The target is an HNH endonuclease from Aeromicrobium, or possibly one domain of it. The binder, a nanobody, sits against a site made of helices, short strands and the loops around them.

Target sequence: MSTTSRFSEETRAVILARAGYCCELCGRSSRIWSGWSVHHRRPARMGGDRRPETRGAANGVLLCGSGVDGCHGWIESHPAEARGKGLILRRDEIPAEVVVELKRGAVLLDDRGGFELAA

Starting nanobody: EVQLLESGGGLVQPGGSLRLSCAASGRTFGRFPMGWFRQAPGKGREFVATIVLSSGSAYYGDSVKGRFTISRDNSKNTAYLQMNSLRAEDTAVYYCAAAVDLGSSENSYYISFYWGQGTQVTVSS

This is the structural model for those sequences.
Amino acid sequence: MSTTSRFSEETRAVILARAGYCCELCGRSSRIWSGWSVHHRRPARMGGDRRPETRGAANGVLLCGSGVDGCHGWIESHPAEARGKGLILRRDEIPAEVVVELKRGAVLLDDRGGFELAA
Amino acid sequence: EVQLLESGGGLVQPGGSLRLSCAASGRTFGRFPMGWFRQAPGKGREFVATIVLSSGSAYYGDSVKGRFTISRDNSKNTAYLQMNSLRAEDTAVYYCAAAVDLGSSENSYYISFYWGQGTQVTVSS
């Protein structure tokens, strides 16, 4: 992955704190599940994406599993449903402006590790 | 493999203070976020605090903001949790955790979590 698309150590910590080290889609605890992913909602293409929101906390979601299991695997095998939940975004969407459906509810994420419930 | 060792728990009166330590050791090299969690009797695990070891930036759960401070000593690979103004509801087993980055793919970072065994904090008259 290009460094222009990588979440910084700071941003990863913010995403983890927001998630409470639990899967944000199903609520699964990290103490019980061995593999975990921080998923980009708006994908970075091979070669990266220079737009700053690509690296922002609103673009990241902590999920149990890898691309073949857990909630991360589910997203990969159900892209239309995942897009409907705001877990996969189009190239022109801004992550902080798109509602995502998580275990905590439908929310707008911000780039500082916060969130607001969407009405 | 990362091993985490918590220390500093104990019995303290309301209004008192304790300092917890979490020393990381093992064969994994590099920096990773470290954090504290707690589990009170009959409750689920609650996020307390996390710190970015490289920058020292700290993030807190709402129930402990203003009372608890997380810090680090990178020379010892150790995170500390200073707990002030303790209350009965702070009674819990406190767990240290590390989130070790295993690498990335096109759209994901893979993480392994490591947990300590926990240290008991009891706030009681």
């Amino acid at each position: 992955m290009s460094t222009t698309s990588r979440f910084s150590e700071e941003t990863r910590a913010v995403i983890l704190a927001r998630a409470g080290y639990c899967c944000e889609l199903c609520g699964r605890s990290s103490r019980i599940w061995s593999g975990w992913s921080v998923h980009h909602r708006r994908p970075a293409r091979m070669g990266g994406d220079r737009r700053p929101e690509t690296r922002g906390a609103a673009n990241g979601v902590l999920l149990c599993g890898s691309g073949v299991d857990g909630c991360h695997g589910w997203i990969e095998s159900h892209p239309a449903e995942a897009r409907g939940k705001g877990l996969i975004l189009r190239r022109d969407e801004i992550p902080a402006e798109v509602v995502v459906e998580l275990k905590r509810g439908a929310v707008l994420l911000d780039d500082r590790g916060g969130f607001e419930l969407a009405a | 493999e990362v091993q985490l060792l918590e220390s500093g728990g104990g019995l303290v009166q309301p209004g008192g203070s304790l300092r917890l330590s979490c020393a990381a050791s093992g064969r994994t090299f590099g920096r990773f976020p470290m954090g504290w969690f707690r589990q009170a009797p009959g409750k689920g695990r609650e996020f307390v605090a996390t710190i970015v070891l490289s920058s020292g930036s700290a993030y807190y759960g709402d129930s402990v903001k203003g009372r608890f401070t997380i810090s680090r000593d990178n020379s010892k690979n150790t995170a500390y949790l200073q707990m002030n103004s303790l209350r009965a509801e702070d009674t819990a087993v406190y767990y240290c955790a590390a989130a070790v980055d295993l690498g990335s793919s096109e759209n994901s970072y893979y993480i392994s979590f490591y947990w300590g065994q926990g240290t008991q904090v009891t706030v009681s008259s």

Numbering runs sequentially along each chain, not by an antibody scheme. All structures and binding outcomes here are computed, not measured.

At the start, the binder's CDR2 meets target Glu9 and Glu10, and its framework covers target Tyr21. Its CDR3 pairs with the backbone of target Trp36, Val38 and His40 and passes target Arg6 and Arg12. Each design adds mutations to the template, the best nanobody so far.

What does S108L+Y110F do in CDR3?

Prediction: The design ranks lower. Leu108 rests against target His72 but cannot keep serine's hydrogen bond to it. Phe110 only grazes the surface, whereas tyrosine lay against target Ser37, Ser66 and His72. Both mutations remove a hydroxyl, which may suit this polar patch poorly.

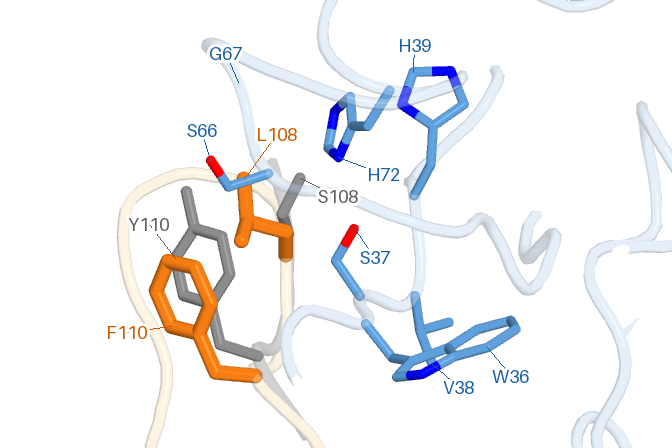
S108L+Y110F near target Ser37, Ser66 and His72, with old side chains gray, new ones orange and target residues blue. Throughout, dashed lines are the polar contacts of just the one model drawn; only those that persist from model to model count as bonds in the text.

How does V52N+S105Y+N107L fare?

Prediction: It ranks below the template. In CDR2, Asn52 trades valine's contacts with target Glu9 and Glu10 for one with Ala13. Tyr105 finds no steady partner. Leu107 keeps only part of asparagine's hydrogen bonding to target His40 and loses the bond to the backbone of Ala44, a plausible cost.

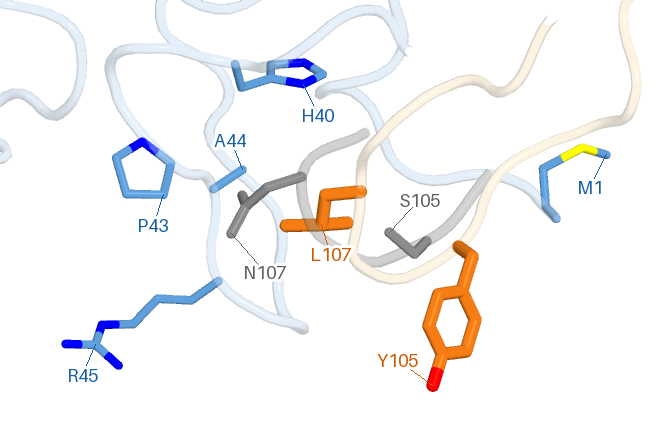
N107L+S105Y with target Met1, His40, Pro43 and Ala44.

What follows from S105R+Y110R+F113H?

Prediction: The ranking falls. Neither new arginine settles against the target. Binder Phe113 had filled a largely hydrophobic patch formed by target Leu16, Tyr21, Ser30, Trp36 and Leu62. The smaller, more polar histidine hydrogen-bonds to Ser30 but leaves both leucines, probably a poor exchange.

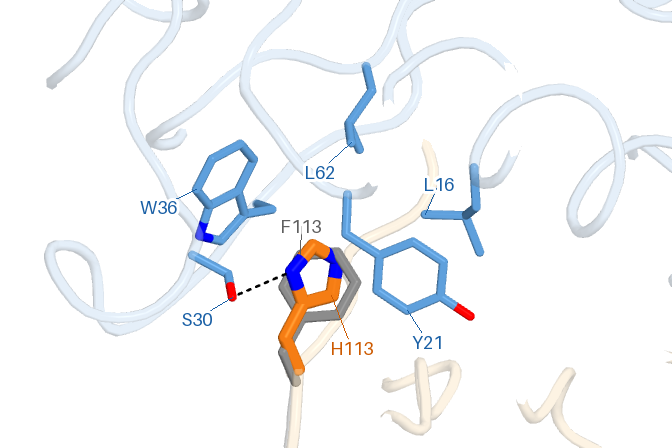
F113H among target Leu16, Tyr21, Ser30, Trp36 and Leu62.

Where does S104D+S105G land?

Prediction: This design ranks higher and becomes the template. Both serines only brushed target Met1. Asp104 now lies against Met1 and forms a salt bridge with target Arg6. Gly105 adds no contact, though it may let the loop bend more easily.

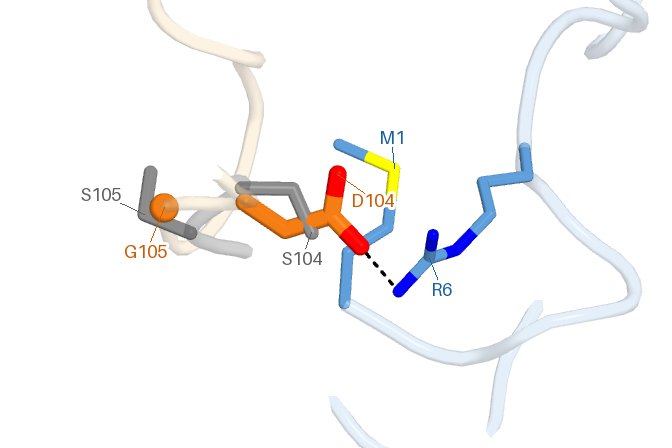
S104D+S105G beside target Met1 and Arg6.

What is the effect of V52S+Y59E+D104Y?

Prediction: A lower rank results. Tyr104 gains a hydrogen bond to the backbone of target Phe7 but gives up the Arg6 salt bridge. In CDR2, Ser52 loses contact with target Glu10, and positions 57 and 59 lose their hydrogen bonds to it. Glu59 also brings negative charge toward an acidic helix, which may add to the cost.

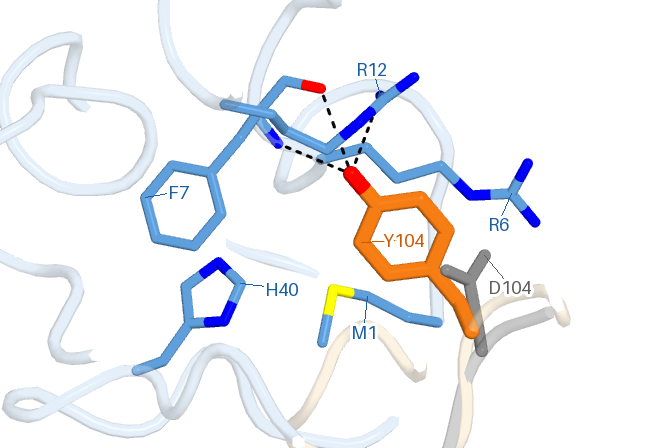
D104Y with target Met1, Arg6 and Phe7.

How does Y110F+F113V compare?

Prediction: It ranks lower. Phe110 keeps tyrosine's contacts with target Ser37 and Ser66. Val113 gains a backbone hydrogen bond to target Ser30 but, like histidine, falls short of Leu16 and Leu62. This suggests that the patch needs size as well as hydrophobicity.

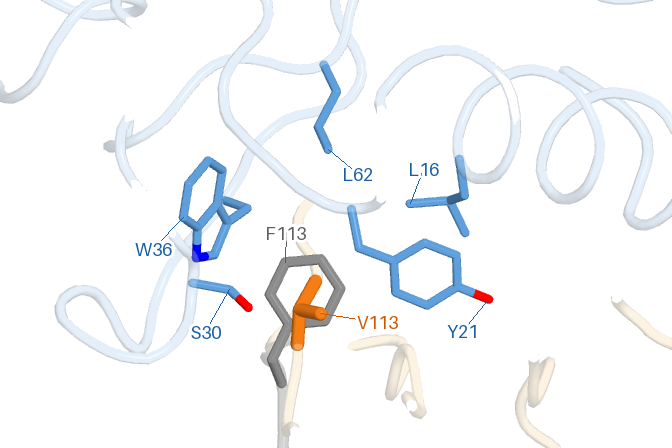
F113V facing target Leu16, Tyr21, Trp36 and Leu62.

What happens with S108L+Y109H?

Prediction: The design ranks far lower. Leu108 again forfeits the hydrogen bond to target His72, and binder Asn107 loses its backbone pairing with His40. Yet His109 keeps tyrosine's contacts with target Phe7, Arg12 and Val38, and even adds some. The contacts do not readily explain so large a drop.

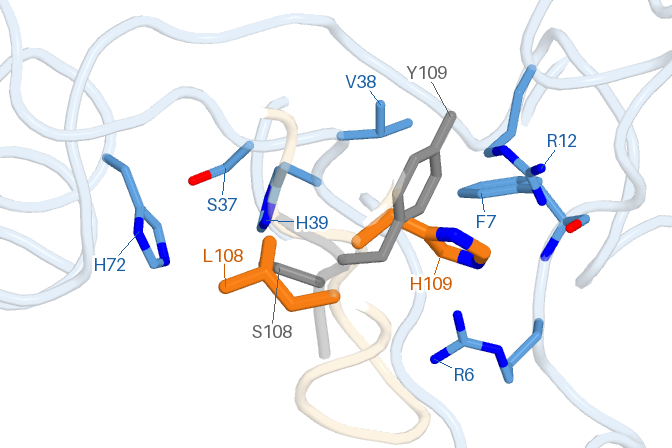
Y109H+S108L near target Phe7, Arg12, Val38 and His72.

And Y110Q+I111M?

Prediction: The pair ranks below the template. Gln110 replaces the ring's packing with a hydrogen bond to target Ser37. Met111 keeps the backbone pairing with target Trp36 and spreads onto Leu16 and Val38. Elsewhere, binder Asp101 loses its salt bridge to target Arg12, which may outweigh the added packing.

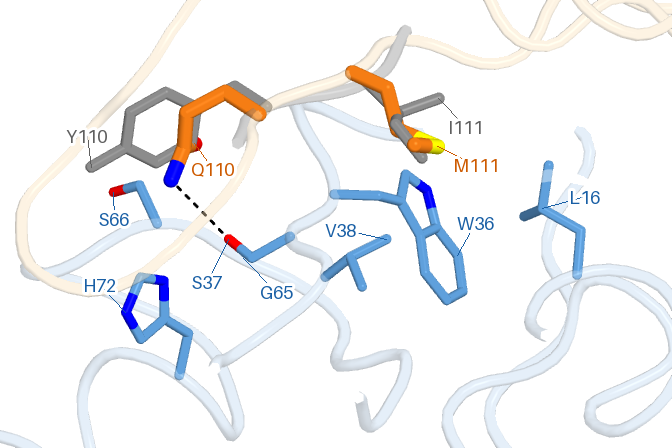
I111M+Y110Q with target Leu16, Trp36, Ser37 and Val38.

What comes of P33A+D104M?

Prediction: It ranks higher and is the new template. In CDR1, alanine has as little contact as proline had, but neighbouring Phe32 now rests on target Glu9 and Leu16. Met104 lies against target Arg6 without a salt bridge, so that bridge appears dispensable. Removing proline may help CDR1 settle, though the two mutations cannot be separated.

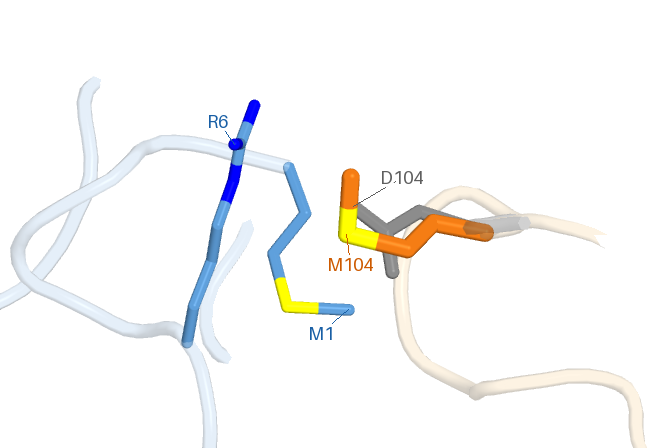
D104M beside target Met1 and Arg6.

How does L102E+M104S+Y109D rank?

Prediction: It ranks higher, and all three mutations carry forward. Asp109 gives up most of tyrosine's broad packing, but keeps the backbone pairing with target Val38 and forms salt bridges to both Arg6 and Arg12. Binder Asp101 now reaches Arg6 too, and Gly105 pairs with the backbone of target Met1. Ser104 stays against Arg6, while position 102 has no steady contact before or after. Matching the two arginines with acids is the likeliest explanation.

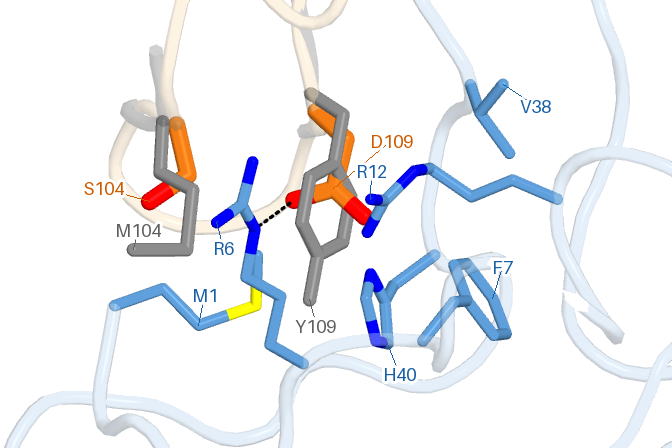
Y109D+M104S with target Arg6, Arg12 and Val38.

What does D101E+D109E+Y110F change?

Prediction: The rank is about level, and the template stays. Glu101 loses both salt bridges and simply leans on target Arg12. Glu109 bridges only to Arg12 but adds hydrogen bonds to target His40 and the Phe7 backbone, which may compensate. Phe110 keeps target Ser66 and loses Ser37.

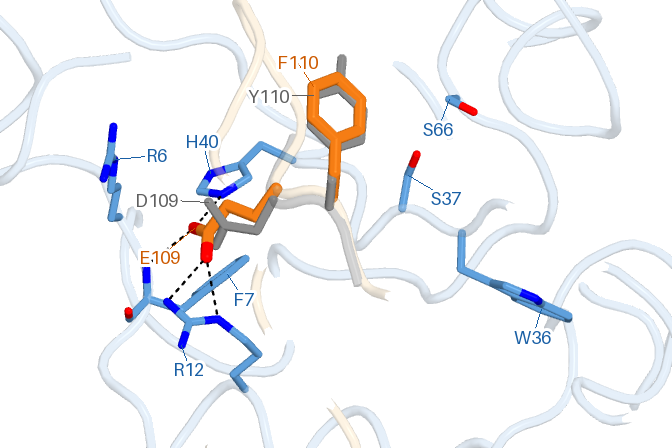
D109E+Y110F near target Arg6, Arg12, His40 and Ser66.

Where does G103E+I111Q fall?

Prediction: It ranks lower. Glycine skimmed target Arg6, but Glu103 finds no partner, and binder Asp101 loses its bridge to that arginine. Gln111 preserves the backbone pairing while placing a polar amide against target Trp36 and Val38, where isoleucine probably fits better.

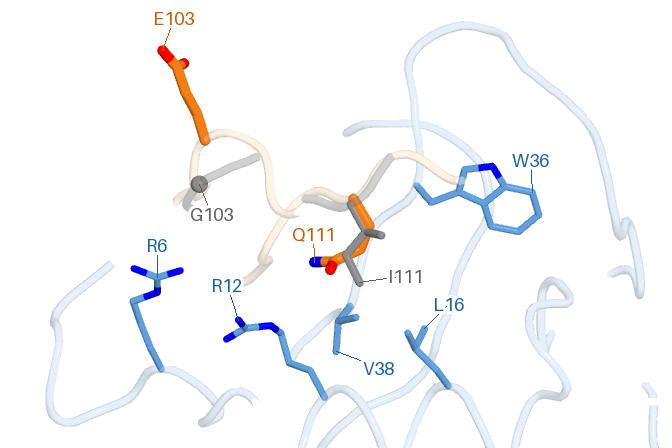
I111Q+G103E with target Arg6, Trp36 and Val38.

What about Y59D+G105V?

Prediction: The template ranks higher than this design. Tyr59 hydrogen-bonded to target Glu10 and covered Val14 and Ala17, whereas the short, acidic aspartate loses the bond and hardly reaches the other two. Val105 loses glycine's backbone pairing with target Met1. Either loss could matter.

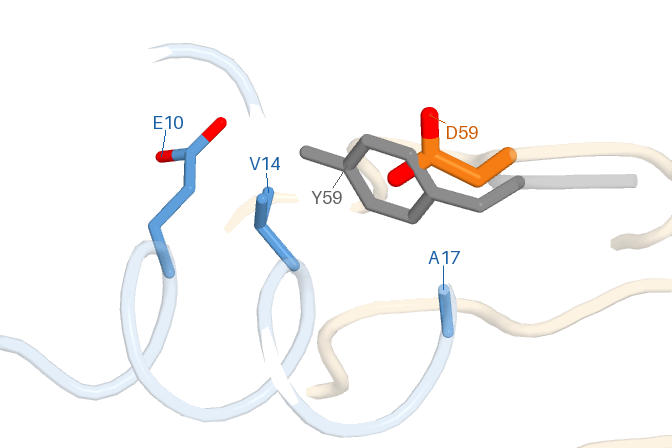
Y59D facing target Glu10, Val14 and Ala17.

How does F32Q+S55H+D109A turn out?

Prediction: The rank drops. Ala109 keeps the backbone pairing with target Val38 but cannot form either salt bridge. Gln32 hydrogen-bonds to target Arg12 while giving up phenylalanine's contacts with Glu9 and Leu16, and His55 loses serine's bond to target Glu10. With three regions disturbed, no single cause can be assigned.

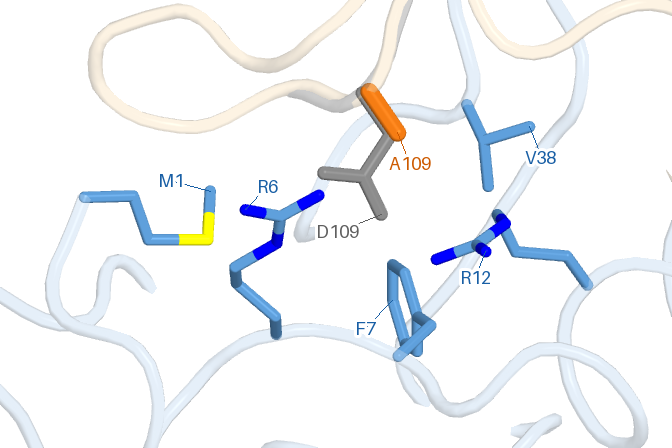
D109A near target Arg6, Arg12 and Val38.

What does A99G+G103D do?

Prediction: It ranks lower. Gly99 loses alanine's light touch on target Leu16 and Tyr21. Asp103, like glutamate before it, finds no steady partner, and binder Gly105 no longer pairs with target Met1. These changes are small, so altered loop shape may be involved.

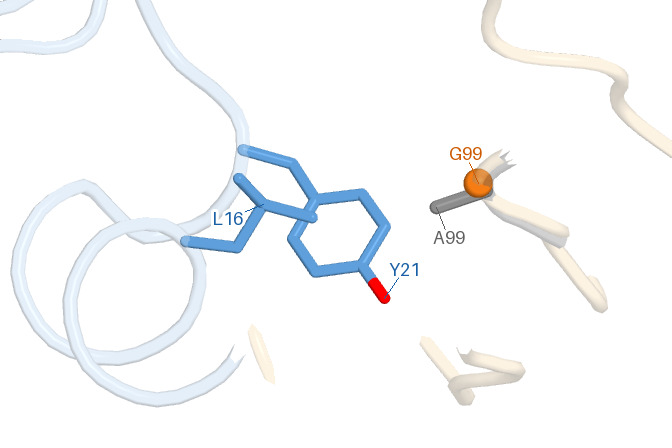
A99G beside target Leu16 and Tyr21.

The best design overall carries P33A+L102E+S105G+Y109D, with position 104 back at serine. It ranks far higher than the starting nanobody, and its interface is predicted with confidence.

Final nanobody: EVQLLESGGGLVQPGGSLRLSCAASGRTFGRFAMGWFRQAPGKGREFVATIVLSSGSAYYGDSVKGRFTISRDNSKNTAYLQMNSLRAEDTAVYYCAAAVDEGSGENSDYISFYWGQGTQVTVSS

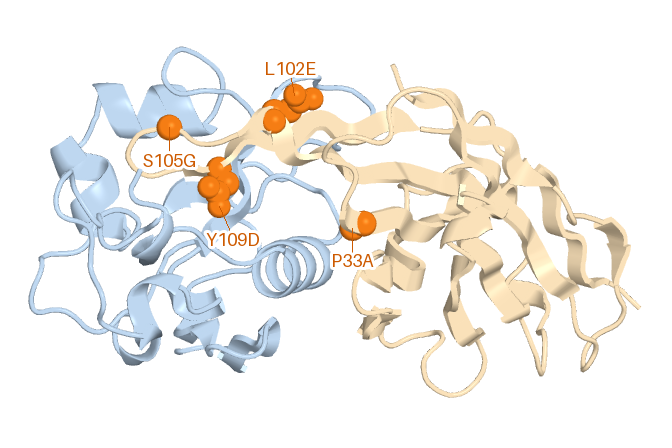
The final complex, with the target pale blue, the binder pale orange and side chains that differ from the start as orange spheres.

The predictions favor acids placed where they can reach target Arg6 and Arg12, at binder positions 101 and 109, with glutamate ranking about as well as aspartate. They favor a large hydrophobic ring at 113 for the patch around target Leu16, Tyr21 and Trp36, and isoleucine at 111 within a CDR3 whose backbone pairs with the target's strands. Binder Asn107 and Ser108 supply hydrogen bonds around target His40 and His72, and Tyr110 covers Ser37 and Ser66. In CDR2, the hydroxyls of Ser54, Ser55, Ser57 and Tyr59 suit target Glu9 and Glu10, while binder Phe32, Phe37 and Phe47 provide packing nearby.

Because mutations come in groups, the cautions are inferences. The predictions argue against acids at binder positions 59 and 103, bulk at 105, leucine at 107 or 108, and a smaller or more polar side chain at 113.